# Fitting a minibinder around a phenylalanine of Bet

A phenylalanine sits at the start of a helix, with a leucine, alanines and charged side chains for neighbors. That was our site on the phage recombination protein Bet, from Clostridia. Every structure and outcome here is a model prediction, and experiments might show otherwise.

The target: MALKTITVKEVLLIAAAELGLYDTVRSYIEEQNETGKEETEALLRCFNLVENEVALDYLPLYAEEVVETDTGSVYYSQLSRSAVRVVKVTDEWDNDAPFRLFPEYIKTQGGRLKIRYAYAPEKKGIADESDYLTQVSPRLFAYGVAAEYCLALGIFEDAAVWDKKYKDAITATYRAKPVRVIQSRRWV

The starting 66-residue minibinder: MEEVIELARRLAEAGGRVSERMRNFAELVLRAYEEGDEEALRTYARLLRKYVSRENYPELYRFVFQ

Modelled complex:
């Protein structure tokens, strides 16, 4: 089975259904009916808050990136994504390189290095895909979106109900065994 | 947790310096604490932190949690 990303559209529609807004949000997304614009854009803002929270606090997203440095200083601004935690630095022979973290840069050795790091996802629009694969439930994000939406409206008891479901879904995801996919090493 | 309870106390006592909605939310946190409802307290405390951090009251949040 091929792995797929979660679409932002799918999450918003699930959240809208849970909030009693399904027809309004669907007609905006699929039929360009401007009546639902305000609600849909609010849900989109909530999605972006939730995706960022999940990436920072619960289910990290990882990237690997090759950089070159003469001085052994690798600035976080040099990385293509917003690094939140450096996991590993390796040299061009795949040996671990020691490193230390400073406020604006990684101090390591000179040369061509591969940096593995956890990152914060980019802001998404309605037509975009989440950085997460479908192995993470779209309902996890939908419950988080519903909680954020209710919180923003000051409906605190409803927000608490959705937040409980969101946290339970995160816990359920932690119980799933990590699946390591061994990449093919075929060359042409 | 102690820091969120202290935040809630300050917000509940802030009078007109904060919104009625914020004071009411702070009272929910304090009620859960006083009644020993640890599940409700955990949930409301987490949500109070988020609500404050959404730029409604950043100076008060920064003061209590820094």
């Amino acid at each position: 089975m091929a792995l797929k990303t979660i679409t932002v559209k799918e999450v918003l529609l699930i959240a809208a259904a849970e909030l009693g807004l399904y027809d309004t949000v669907r007609s905006y997304i699929e039929e360009q009916n401007e009546t639902g614009k305000e609600e849909t854009e609010a849900l989109l803002r909530c999605f972006n808050l939730v995706e960022n929270e999940v990436a920072l606090d619960y289910l990290p997203l990882y990237a690997e990136e090759v950089v070159e440095t003469d001085t052994g200083s690798v600035y976080y601004s040099q990385l293509s994504r917003s690094a939140v935690r450096v996991v590993k630095v390796t040299d061009e022979w795949d040996n671990d390189a020691p490193f230390r973290l400073f406020p604006e840069y990684i101090k390591t050795q000179g040369g061509r290095l591969k940096i593995r790091y956890a990152y914060a996802p980019e802001k998404k629009g309605i037509a975009d895909e989440s950085d997460y694969l479908t192995q993470v439930s779209p309902r996890l994000f939908a419950y988080g979106v519903a909680a954020e939406y209710c919180l923003a409206l000051g409906i605190f008891e409803d927000a608490a109900v959705w937040d409980k479901k969101y946290k339970d879904a995160i816990t359920a995801t932690y119980r799933a065994k990590p699946v390591r996919v061994i990449q093919s090493r075929r060359w042409v | 947790m102690e820091e969120v309870i202290e935040l809630a106390r300050r917000l509940a006592e802030a009078g007109g310096r904060v919104s009625e909605r914020m004071r009411n939310f702070a009272e929910l946190v304090l009620r859960a604490y006083e009644e020993g409802d640890e599940e409700a307290l955990r949930t409301y405390a987490r949500l109070l932190r988020k609500y404050v951090s959404r730029e409604n009251y950043p100076e008060l949040y920064r003061f209590v949690f820094q």

The phenylalanine was the target's F156. The binder's second helix lay against it, while its third ran across the target's L151 and A160 and met the acidic E53, E148 and D163. Edits always refer to the binder, and each variant was built on and compared with the incumbent, our best design so far.

## 1. R10E, N24R, Y51F

With these edits, predicted binding stayed flat. Binder position 10, in the first helix, made no lasting contact, and R24 only grazed the target's F156. F51 covered the target's L151 and F156 as tyrosine had, suggesting the hydroxyl was dispensable. We kept the starting design.

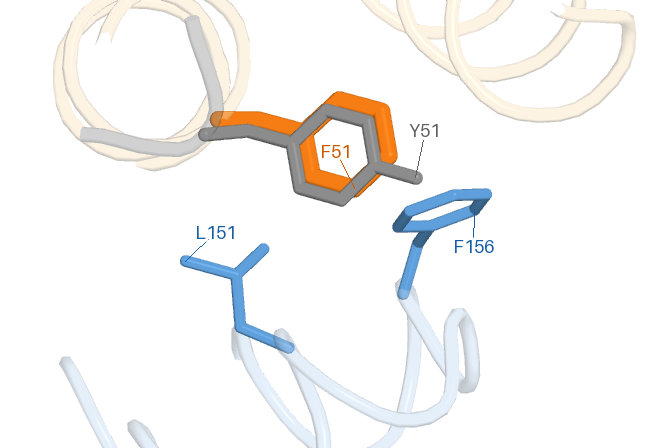
Y51F beside target L151 and F156, with the old side chain gray, the new one orange and target residues blue. In every panel, a dashed line is a polar contact in that particular model; a bond that most other predictions lack is treated as absent in the text.

## 2. R10E, N24R, L28K

This variant's modelled grip was no tighter or looser than before. Neither E10 nor R24 engaged the target, and binder position 28 merely went from brushing the target's F156 to brushing E157. Nothing was carried forward.

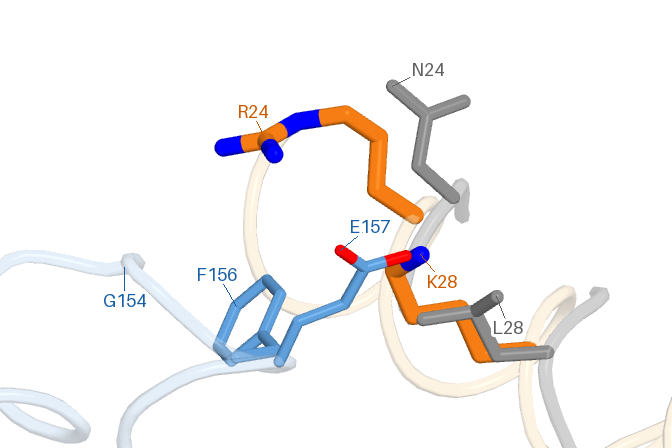
L28K and N24R near target G154, F156 and E157.

## 3. N24R, F25L, L28K

Here predicted binding improved, giving us a new incumbent. The binder's L25 let go of the target's L151 but held F156. R24 and K28 now leaned on that ring too, with R24 hydrogen-bonding to the target's G154 backbone and K28 forming a salt bridge with E157. The binder's R21 also reached the target's L153 backbone.

Perhaps the smaller leucine let the second helix settle, but the previous variant also carried R10E, so F25L was not isolated.

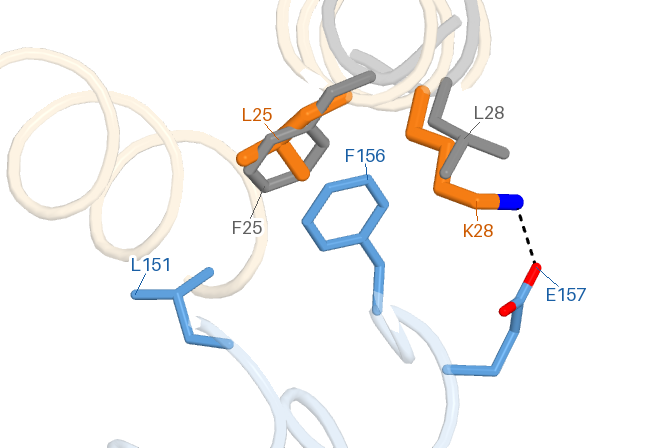
L28K and F25L with target L151, F156 and E157.

## 4. R10E, R42Q, Y51F

This trio was binding-neutral in the model. Binder positions 10 and 42 stayed clear of the target. F51 kept the target's L151 but lost F156, and R21 lost its backbone hydrogen bond, apparently at little net cost. The incumbent stayed.

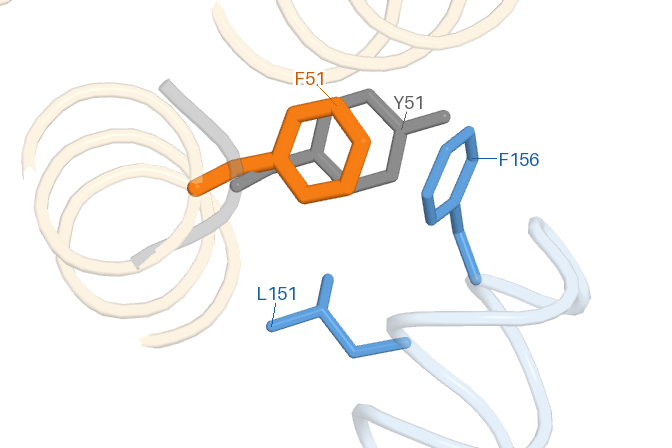
Y51F next to target L151 and F156.

## 5. R10E, S53P

When these entered the incumbent, computed binding held steady, and we kept neither. Neither position had a stable target contact before or after. The binder's R46 lost its hydrogen bond to the target's Y58, which suggests that bond was not essential.

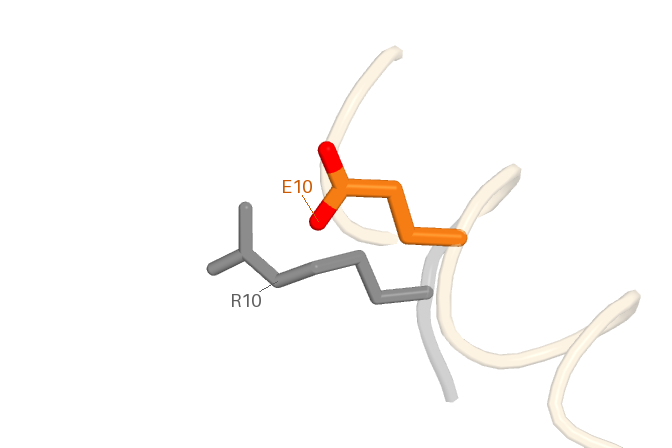
R10E, with no target residue close enough to draw.

## 6. E39Q, Y44E, L47Q

Under these edits the predicted interface became far weaker, with no reliable placement of the binder, and we dropped them. The binder's L47 had nestled among the target's L151, A159, A160 and D163, Y44 had covered F156 and A160, and E39 had paired with K164. Polar groups probably suited that largely greasy patch poorly, though the lost charge at 39 could also have mattered.

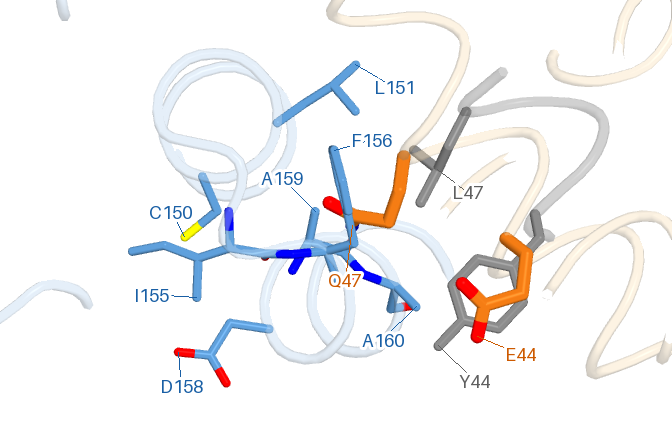
L47Q and Y44E, overlaid on the earlier pose, near target L151, F156, A159 and A160.

## 7. R46V, K50L, Y51F

Predicted binding fell steeply, leaving the pose uncertain and the incumbent in place. The binder's R46 had formed salt bridges with the target's E53 and D163, and K50 with E53 and E148. Valine and leucine cannot balance those charges. Since Y51F had been tolerated before, the loss of the basic pair was the likelier cause.

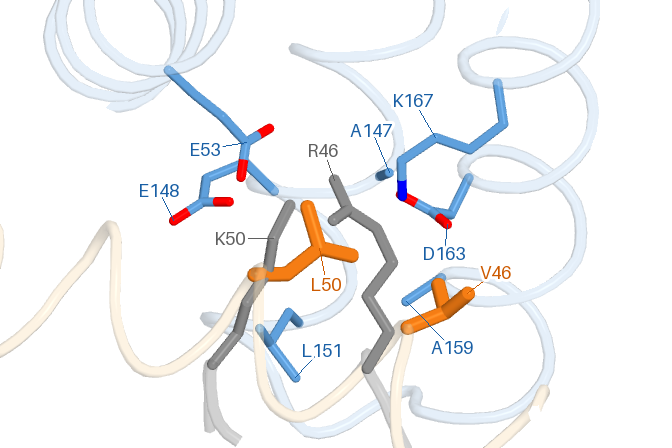
K50L and R46V among target E53, E148, L151 and D163.

## 8. S53P, N56G

This variant's modelled grip was tighter, and both edits went forward. Neither position held on to the target, so contacts don't explain the gain. Proline in the third helix and glycine in the following loop may together have favored a useful backbone shape.

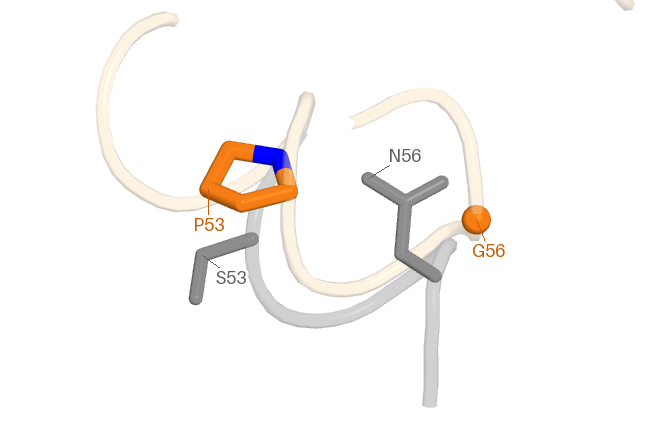
S53P and N56G, with no target residue near enough to show.

## 9. T43N, K50R

Predicted binding deteriorated badly, no convincing pose emerged, and the pair was discarded. The binder's T43 had rested on the target's A160, while K50 lay along L151 and bridged E53 and E148. Arginine preserved the charge, so its broader tip may have fitted poorly, or the more polar asparagine may have disturbed the packing.

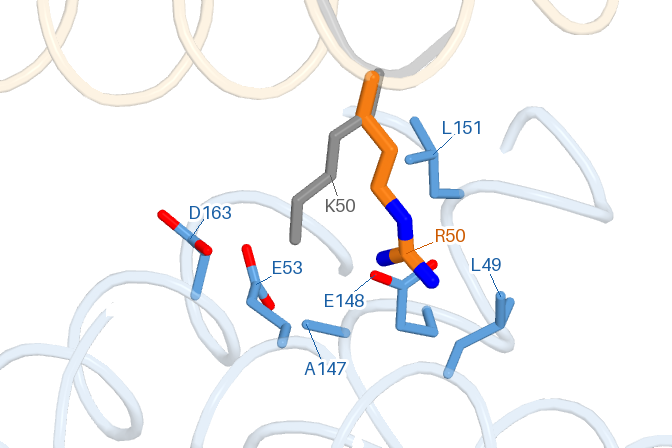
K50R, overlaid on the earlier pose, with target E53, E148 and L151.

## 10. K28V, E39D, K50H

These edits greatly hindered modelled binding and left the binder's position in doubt, so the incumbent stood. Each altered a salt bridge. Valine could not pair with the target's E157, aspartate had less reach toward K164, and histidine, short and mostly neutral, was a poor partner for E53 and E148. We could not apportion the blame.

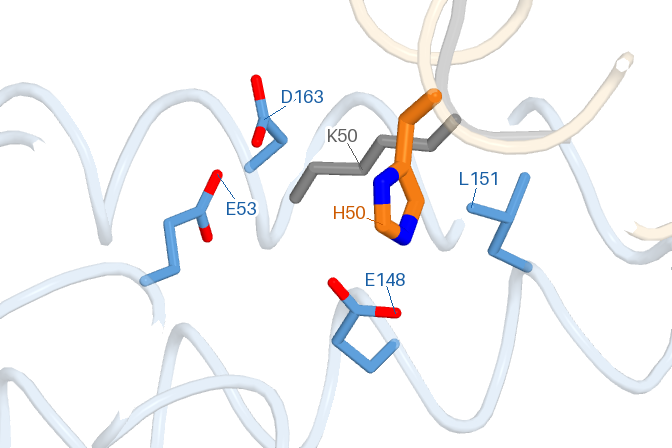
K50H, overlaid on the earlier pose, facing target E53, E148, L151 and D163.

## 11. Y44V, R46V, Y51M

With this set introduced, computed binding declined sharply, without a trustworthy pose, and we set it aside. It removed the binder's tyrosine rings from the target's F156 and the arginine from E53 and D163. Both nonpolar coverage and charge pairing plausibly suffered.

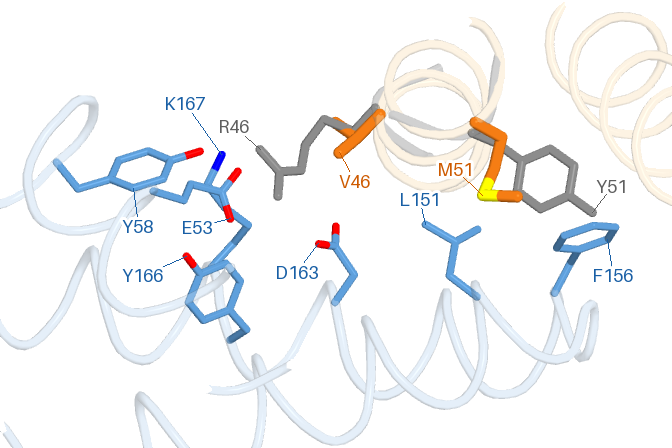
R46V and Y51M, overlaid on the earlier pose, near target E53, L151, F156 and D163.

## 12. A40L, L48F, Y51F

The predicted interface became stronger, and this variant became the incumbent. The binder's F51 retained the target's L151 and F156, and R21 added a hydrogen bond to the A152 backbone. L40 and F48 made no lasting target contact, but their bulk may have adjusted the binder's own packing. No edit could be credited alone.

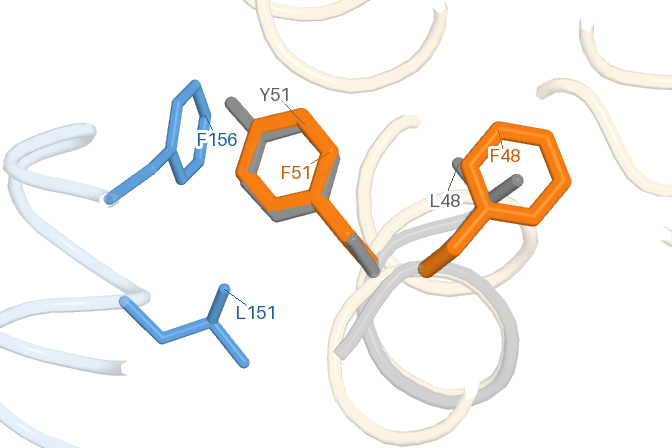
Y51F and L48F, shown with target L151 and F156.

## 13. L25V, E39W, F51L

Predicted binding dropped a long way, and we passed over these edits. The binder's V25 still touched the target's F156, but L51 reached only L151, and W39 gave up the salt bridge to K164 for no stable contact. R21 also lost its bond to the target's L153 backbone. The losses may have added up.

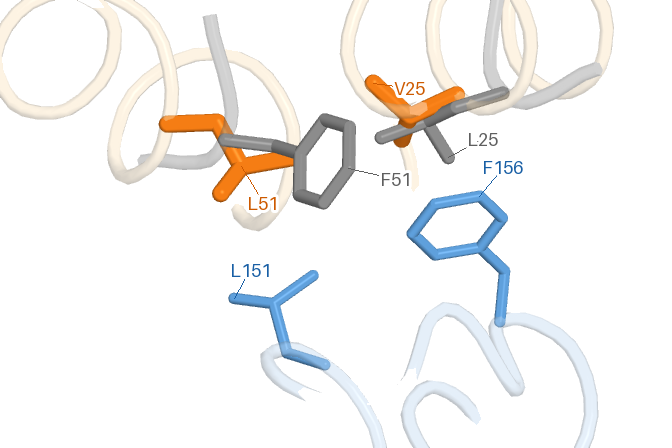
F51L and L25V beside target L151 and F156.

## 14. R21H, Y44I, F51K

The modelled grip was far looser, with no dependable pose, so the incumbent remained. The binder's R21 had bonded to the target's A152 and L153 backbone, where a helix end welcomes positive charge. Histidine probably lacked the reach. Meanwhile, I44 removed a ring from the target's F156, and K51 brought charge to the nonpolar L151.

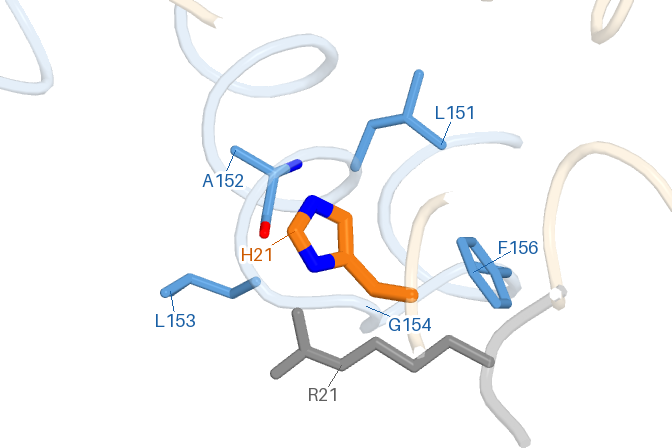
R21H near target A152, L153, G154 and F156.

## 15. T43G, Y44I, R46F

Predicted binding worsened greatly, the placement was unreliable, and these edits were dropped. Glycine left no side chain for the target's A160 and D163 and may have loosened the binder's helix. Isoleucine offered F156 no ring, and phenylalanine offered E53 and D163 no charge. Any of these could have contributed.

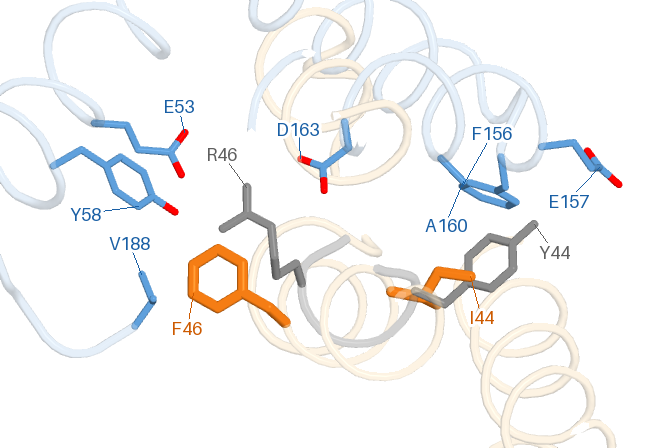
R46F and Y44I, overlaid on the earlier pose, with target E53, F156, A160 and D163.

## What the site asked for

The best design was variant 12, carrying N24R, F25L, L28K, A40L, L48F, Y51F, S53P and N56G. Its predicted binding was far better than the start's, and its interface was modelled with confidence.

The final sequence: MEEVIELARRLAEAGGRVSERMRRLAEKVLRAYEEGDEELLRTYARLFRKFVPREGYPELYRFVFQ

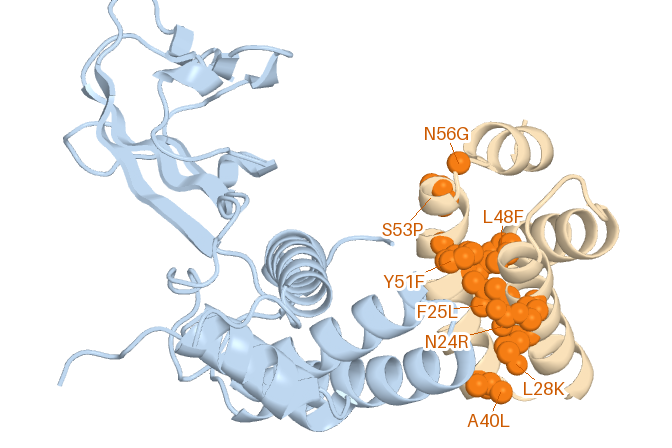
The final complex, with the target pale blue, the binder pale orange and side chains changed from the start as orange spheres.

The predictions favored a nonpolar center over the target's L151, F156 and A160: binder L25 and L47, aromatic rings at 44 and 51, and the compact T43. Around it they favored long, charged side chains. The binder's R21 and R24 met the target's backbone from A152 to G154, K28 met E157, and E39 met K164, while R46, K50 and the unedited R54 served the acidic E53, E148 and D163.

The predictions argued against polar replacements in the center, shedding its rings, and shortening or neutralizing the charged rim. Every variant that altered R46 or K50 fared far worse, even with arginine at 50. Because edits always came in groups, these preferences remained inferences.